# Recognizing a loop-rich surface on a bacterial DUF1326 domain-containing protein

A surface built largely from loops and strands poses a mixed chemical problem. On this bacterial DUF1326 domain-containing protein, nonpolar side chains lie among charged residues and backbone groups, and a binder must cover the former without leaving the latter buried and unpaired.

Target sequence: MKRRIFTKGLISALAAAPVLSGVSSLVSAQGQRWSLVADLAECCSCEIPCPCNFGRPTELRCDGNRLIQIREGQFEGEDLAGISFLVTFLMGNWTRIHIDDSMSDAQFATFEKMFPVAFAGFDRLARSKERVSLNVVRTDSTITFTVPESSVEMKLIPGLGGEPIVINGLPNPAYHEYVQYESVNHRHESADATWTYSGTNGFTSVMRVSG

Starting minibinder, 67 residues: DIDRTVRNLKKKLNLTDKSAEDLREFLEEMVEEVGEHPIPAWFNIPGKGRLLVVLYPSGKMNFWFRK

Structure prediction before any mutation:
Amino acid sequence: MKRRIFTKGLISALAAAPVLSGVSSLVSAQGQRWSLVADLAECCSCEIPCPCNFGRPTELRCDGNRLIQIREGQFEGEDLAGISFLVTFLMGNWTRIHIDDSMSDAQFATFEKMFPVAFAGFDRLARSKERVSLNVVRTDSTITFTVPESSVEMKLIPGLGGEPIVINGLPNPAYHEYVQYESVNHRHESADATWTYSGTNGFTSVMRVSG
Amino acid sequence: DIDRTVRNLKKKLNLTDKSAEDLREFLEEMVEEVGEHPIPAWFNIPGKGRLLVVLYPSGKMNFWFRK
């Protein structure tokens, strides 16, 4: 896209909860316009389905890994399409940011400008940000994504009729087309934590936000 | 329609009369609680497992059974 001023999705209302969105309207809104659509894939420690996604934030602890692959968007006229990263998190406490090293230097520079604004909640809690190998494999019924510190395999949960459980109308308006998954093997190992989960919550969703 | 839903689930999951009636009461309570957003809840089926119910404001439901 050649035109940075072509941003029509002007008004944004952003949820502040880091796990739910990791997106906020910050000081950058003072003369900056940005928007994005991202494909999300996540596993966390919660029982299926994670209460935070349904407006029931009574969980004391939620730790997980969220893959964020930007489908389209712009930040101050710079194209966001193709930016890909994984956020390891302990909700409300810390994050570790894994940036796809297959991105060009130009994409990485754009990421660096966008991330503190569009994902301020994740950025504020970040204990590391590193460009790493990020591998994603998708089939009709499974998603696997891996960085050096984390590995996630999750499988689609078929409803009783065999169809995916697709949920719209969630309390956070940024999240659309929530699809229920279950962790098959979810592993993390770093200086900040070690965990392994199976049979816990996983999901995909389409995030649409602007600021 | 809760009546049809309970009849279908009773057959599909081979529920006892007691579990089917408990399921009816459970779904009726969910209908009374649902507001503007979908709600999930687990229903325990003695001797068989657990049933996840996702109820939408429209009355639509999704189900997932876990042993």
């Amino acid at each position: 896209m050649k035109r940075r001023i072509f941003t029509k999705g002007l008004i944004s209302a952003l949820a502040a909860a880091p796990v739910l969105s990791g997106v906020s309207s910050l000081v950058s809104a003072q003369g900056q316009r940005w928007s994005l659509v991202a494909d999300l894939a996540e596993c966390c420690s919660c029982e299926i389905p994670c209460p935070c996604n349904f407006g029931r934030p009574t969980e004391l602890r939620c730790d997980g890994n969220r893959l964020i692959q930007i489908r389209e968007g712009q930040f101050e006229g710079e194209d966001l399409a193709g930016i890909s990263f994984l956020v390891t998190f302990l909700m409300g406490n810390w994050t570790r940011i894994h940036i796809d090293d297959s991105m060009s230097d130009a994409q990485f520079a754009t990421f660096e400008k966008m991330f503190p604004v569009a994902f301020a909640g994740f950025d504020r809690l970040a204990r590391s940000k590193e460009r790493v190998s990020l591998n994603v494999v998708r089939t009709d019924s499974t998603i696997t994504f891996t960085v050096p510190e984390s590995s996630v395999e999750m499988k689609l949960i078929p409803g009783l009729g065999g169809e995916p459980i697709v949920i719209n109308g969630l309390p956070n308006p940024a999240y659309h087309e929530y699809v229920q998954y279950e962790s098959v093997n979810h592993r993390h190992e770093s200086a900040d934590a070690t965990w392994t989960y199976s049979g816990t919550n996983g999901f995909t969703s389409v995030m649409r936000v602007s600021g | 329609d809760i009546d049809r839903t309970v009849r279908n689930l009773k057959k599909k999951l081979n529920l006892t009369d007691k579990s089917a009636e408990d399921l009816r009461e459970f779904l009726e309570e969910m209908v009374e609680e649902v507001g503007e957003h979908p709600i999930p809840a687990w229903f325990n089926i003695p001797g068989k497992g657990r049933l996840l119910v996702v109820l939408y404001p429209s009355g639509k439901m999704n189900f997932w059974f876990r042993k």

All structures and binding effects described here were predicted by computation, and none was measured.

In the starting model, the binder's three strands met target Ile48, Pro49, Ile165 and Ile167, while binder Arg50 and Arg66 formed salt bridges with target Glu47 and Glu182, respectively. Each mutant was made from, and compared with, the current lead, initially this starting design.

## Mutant 1: p.Pro38Leu

The mutation p.Pro38Leu ranked far worse and was discarded. Binder Pro38, in a loop, had rested against target Ile167 and Gly169. The mutant could not be placed reliably on the target, so its contacts were unknown. Proline restricts the backbone, and leucine may have loosened the loop or been too bulky for the space.

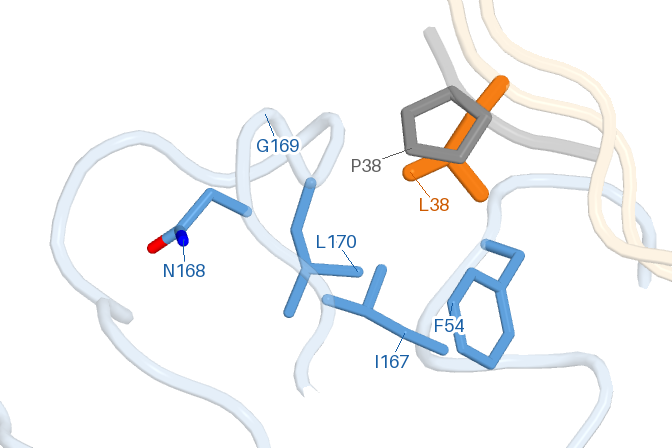
The p.Pro38Leu site, with the old side chain gray, the new one orange, and target Phe54 and Ile167 to Leu170 blue. The close-ups each come from a single predicted structure, whose polar contacts are dashed; the discussion ignores those that don't recur across predictions.

## Mutant 2: p.Arg66Asp

In the third strand, p.Arg66Asp was predicted to be strongly deleterious and was dropped. Binder Arg66 had paired with target Glu182 and hydrogen-bonded to the backbone of target Gly199. No dependable complex emerged with aspartate, which probably could not reach as far and would have been repelled by the glutamate.

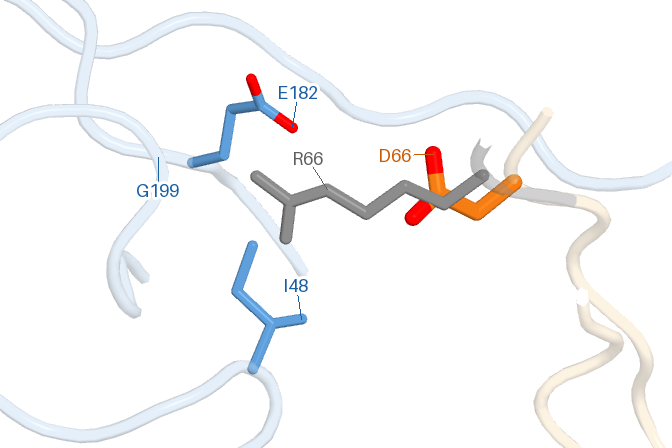
The p.Arg66Asp site with target Ile48, Glu182 and Gly199.

## Mutant 3: p.Asn62Ile

The p.Asn62Ile mutant ranked better and became the current lead. Both side chains at this third-strand position lay against target Ile165, but isoleucine plausibly offered a better nonpolar match, and its branched shape suits a strand. Elsewhere, binder Tyr56 gained a hydrogen bond to the backbone of target Asn168, while binder His37 lost contact with target Leu170.

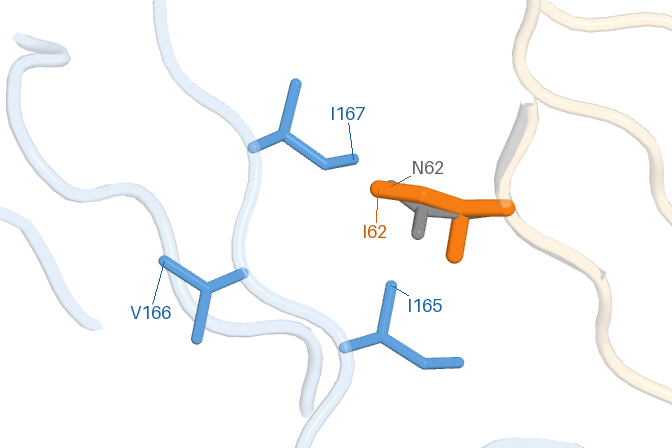
The p.Asn62Ile site with target Ile165, Val166 and Ile167, the old binder overlaid on the new pose.

## Mutant 4: p.Glu33Trp and p.Ile62Tyr

Together, p.Glu33Trp and p.Ile62Tyr ranked far worse, and neither was kept. Binder Glu33, in the second helix, had made no persistent target contact, whereas binder Ile62 had met target Ile165. The mutant had no trustworthy binding geometry. Either aromatic ring might have crowded the interface, but their effects could not be separated.

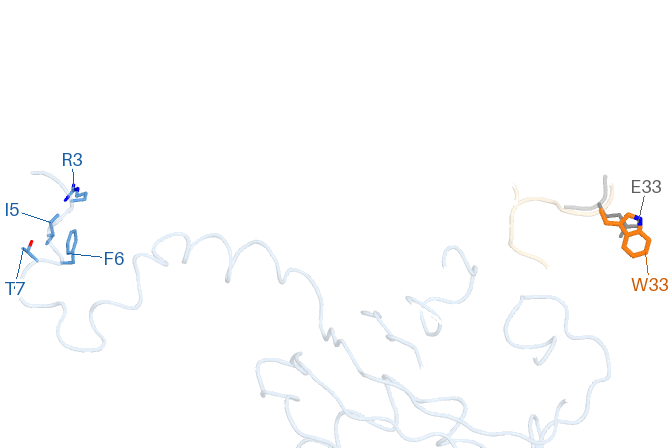
The p.Glu33Trp site with target Arg3, Ile5, Phe6 and Thr7.

## Mutant 5: p.Phe26Val

The second-helix mutation p.Phe26Val was predicted to be deleterious and was rejected. Neither side chain engaged the target steadily, so interface contacts did not explain the result.

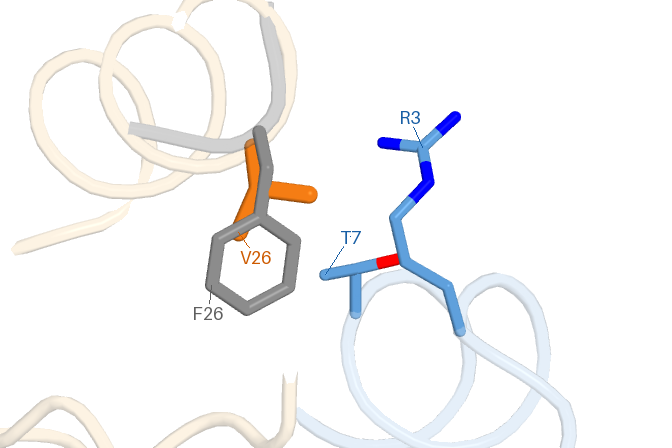
The p.Phe26Val site with target Arg3 and Thr7, the old binder overlaid on the new pose.

## Mutant 6: p.Glu29Arg and p.Ile62Phe

Combining p.Glu29Arg with p.Ile62Phe gave a mutant that ranked far worse, leaving the current lead in place. Binder position 29, in the second helix, lacked a stable target partner before and after, and binder Phe62 still touched target Ile165. An aromatic ring at position 62 had again accompanied a large setback, suggesting a poor fit, although the charge reversal could also have been responsible.

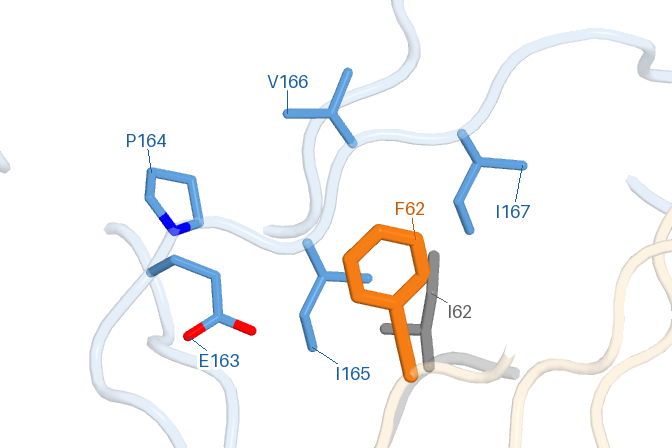
The p.Ile62Phe site with target Glu163 to Ile167.

## Mutant 7: p.Tyr56His

In the second strand, p.Tyr56His was predicted to be beneficial and was carried forward. Binder Tyr56 had hydrogen-bonded to the backbone of target Asn168, whereas histidine only grazed target Ile167 and Asn168. These sparser contacts did not account for the gain, though the smaller ring may have been easier to accommodate.

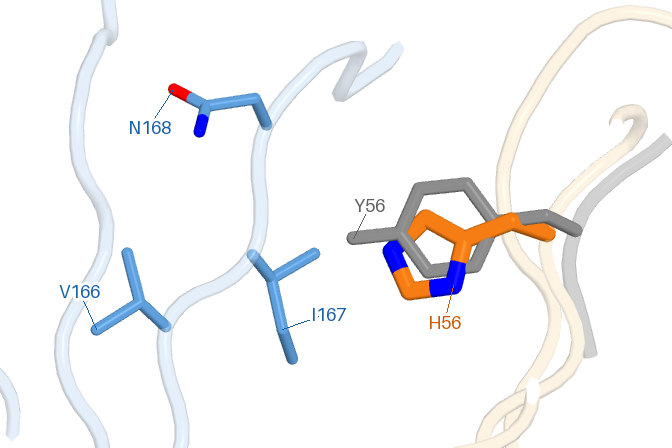
The p.Tyr56His site with target Val166, Ile167 and Asn168.

## Mutant 8: p.Leu52Thr and p.Phe65Leu

The pair p.Leu52Thr and p.Phe65Leu ranked better, and both entered the current lead. In the binder's second strand, Thr52 kept the contact with target Pro49. In its third, Leu65 merely brushed target Leu160, as phenylalanine had.

The binder as a whole shifted, however. Its Phe26 now lay against target Arg3 and Ile5, and its Glu29 formed a salt bridge with that arginine. In exchange, binder Trp42 lost its hydrogen bond to the backbone of target Ile48, binder Arg50 its salt bridge with target Glu47, and binder Ile62 its contact with target Ile165. The smaller side chains may have let the binder settle toward the target's N-terminal segment, but neither mutation could be credited alone.

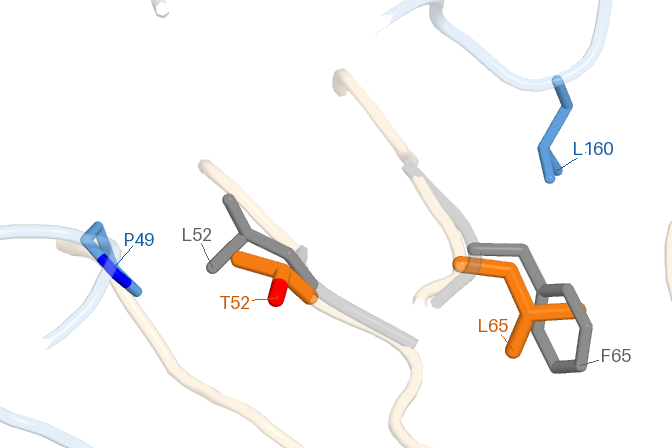
The p.Leu52Thr and p.Phe65Leu sites with target Pro49 and Leu160, the old binder overlaid on the new pose.

## Mutant 9: p.Glu36Trp

The loop mutation p.Glu36Trp ranked far worse and was set aside. Neither residue held a lasting target contact, yet the binder moved. Its Phe26 left target Arg3 and Ile5, and its Met30 also left that isoleucine. New contacts, from binder Leu13, Glu29 and Ile39 to target Leu160, Arg3 and Phe54 respectively, apparently did not compensate. The bulky indole may have acted indirectly by reshaping the loop.

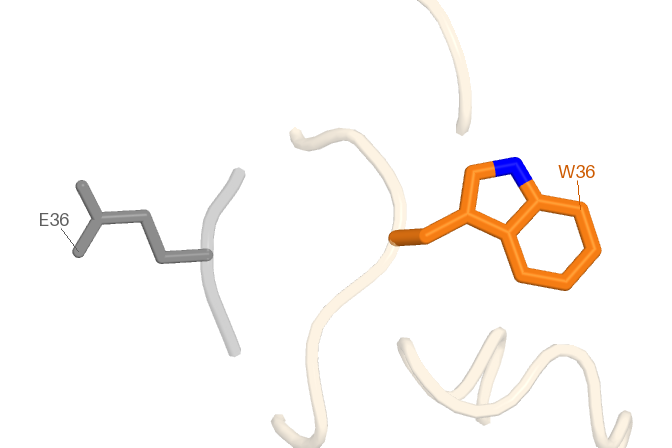
The p.Glu36Trp site, the old binder overlaid on the new pose, with no target residue near enough to draw.

## Mutant 10: p.Phe26Arg

The prediction for p.Phe26Arg was neutral, so phenylalanine stayed. Arginine gave up the ring's contacts with target Arg3 and Ile5, and binder Glu29, Met30 and Glu33 also lost contacts with that segment. Salt bridges from binder Glu33 to target Arg56 and from binder Arg50 to target Glu47 appeared, perhaps offsetting the losses. Arginine suits a helix better than valine, which might explain the contrast with mutant 5, although the current lead had since changed.

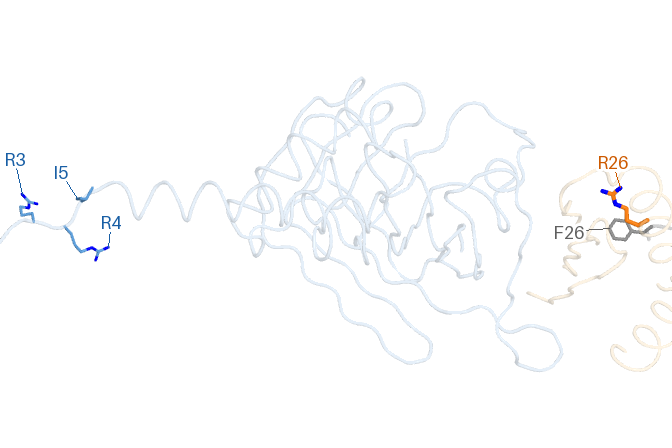
The p.Phe26Arg site with target Arg3, Arg4 and Ile5.

## Mutant 11: p.Asp22Gln and p.Glu36Arg

With p.Asp22Gln and p.Glu36Arg, the design ranked about the same, and neither was retained. In the second helix, binder Gln22 reached target Met1, where aspartate had lacked a steady partner. Binder position 36 remained unengaged. Its apparent tolerance of arginine suggested that tryptophan's shape or hydrophobicity, more than loss of the acid, had mattered in mutant 9.

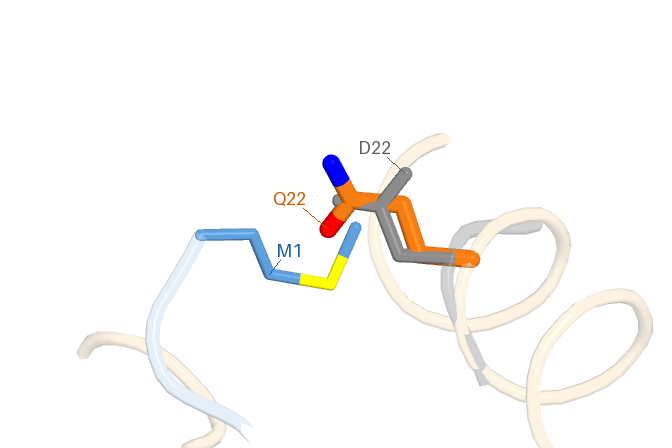
The p.Asp22Gln site with target Met1.

## Mutant 12: p.Leu13Phe

In the first helix, p.Leu13Phe was predicted to be neutral and was not adopted. Binder Leu13 had only skimmed target Leu160, and phenylalanine made fuller contact. Covering more of this nonpolar side chain brought no evident advantage.

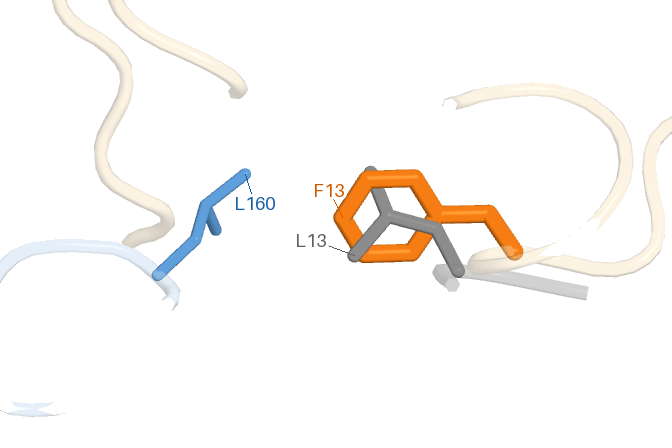
The p.Leu13Phe site with target Leu160.

## Mutant 13: p.Lys12Gln

The p.Lys12Gln mutant ranked about level with the current lead, which was kept. Both residues leaned from the first helix onto target Leu160. The contact probably relied on the methylene groups that both possess, making lysine's charge dispensable.

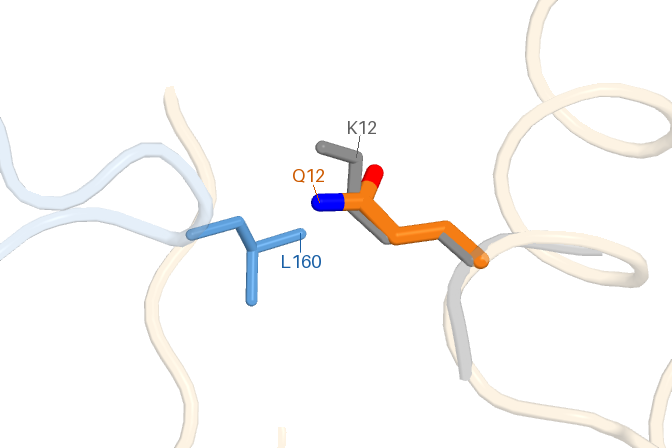
The p.Lys12Gln site with target Leu160.

## Mutant 14: p.Leu9Ile

The mutation p.Leu9Ile left the ranking essentially unchanged and was not carried forward. In the first helix, both isomers made only glancing contact with target Leu160. Binder Ile62 regained its contact with target Ile165, without a predicted benefit.

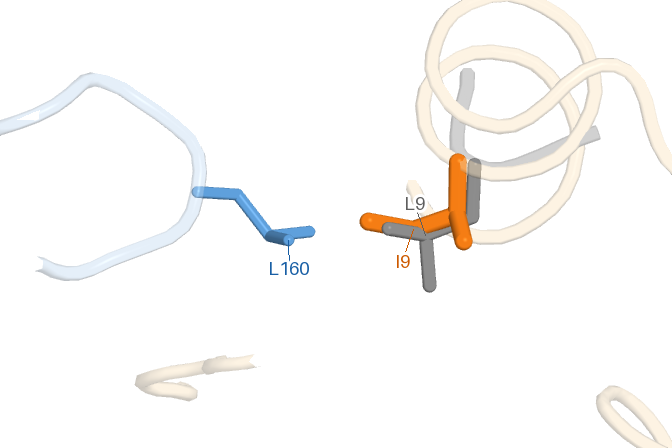
The p.Leu9Ile site with target Leu160.

## Mutant 15: p.Met30Arg

In the second helix, p.Met30Arg was predicted to be neutral, and methionine remained. Binder Met30 had lain against target Ile5, whereas arginine found no regular partner. Binder Phe26 and Glu33 also parted from target Ile5 and Thr7, respectively, and binder Pro40 lost its backbone hydrogen bond with target Phe6. The contacts did not reveal why these losses were tolerated.

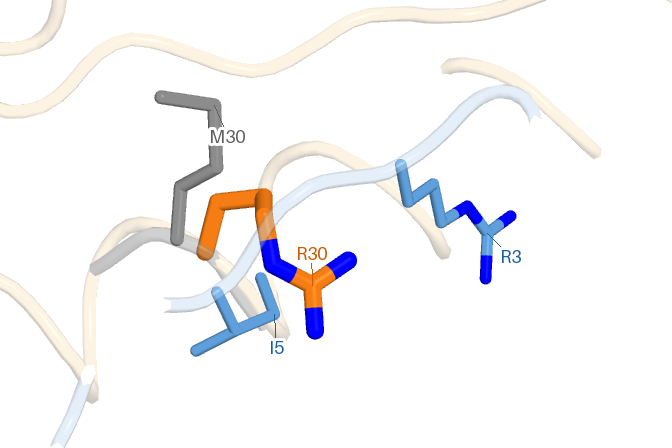
The p.Met30Arg site with target Arg3 and Ile5.

## What the predictions favored

The best design was mutant 8, carrying p.Leu52Thr, p.Tyr56His, p.Asn62Ile and p.Phe65Leu. It ranked far better than the starting design, and its interface was predicted with confidence.

Final sequence: DIDRTVRNLKKKLNLTDKSAEDLREFLEEMVEEVGEHPIPAWFNIPGKGRLTVVLHPSGKMIFWLRK

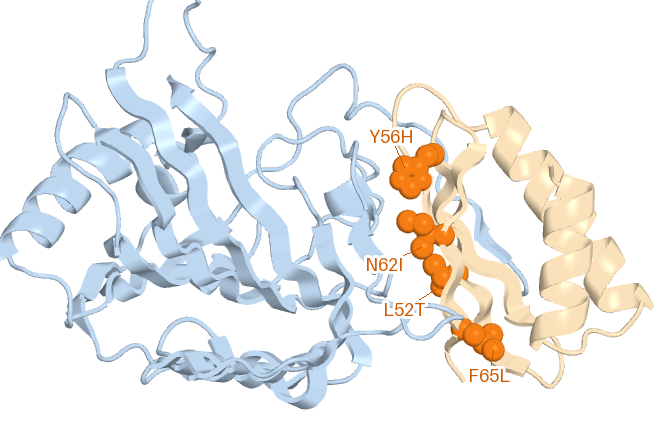
The final complex, with the target pale blue, the binder pale orange, and side chains that differ from the start as orange spheres.

The binder's strands carried much of the modelled interface. Its Pro40, Trp42, Asn44 and Phe63 paired backbone to backbone with target Phe6, Arg4, Lys2 and Leu160, respectively. Binder Thr52, Val54 and Trp64 together covered nonpolar surface that included target Pro49, Phe54, Ile157, Ile165 and Ile167.

On the binder, the predictions favored proline at position 38 and arginine at 66, opposite target Glu182. They preferred isoleucine at 62, although its target contact did not persist, and histidine at 56, which in the final model hydrogen-bonded to the backbone of target Asn168. The smaller threonine at 52 and leucine at 65 were favored as a pair. Helical positions 9, 12, 13, 26 and 30 each accepted an alternative side chain without gain.

The predictions argued against leucine at binder position 38, aspartate at 66, valine at 26 and tryptophan at 36, the last two despite their lack of steady target contact. Aromatic residues at 62 also looked unfavorable, though they were tried only alongside other mutations.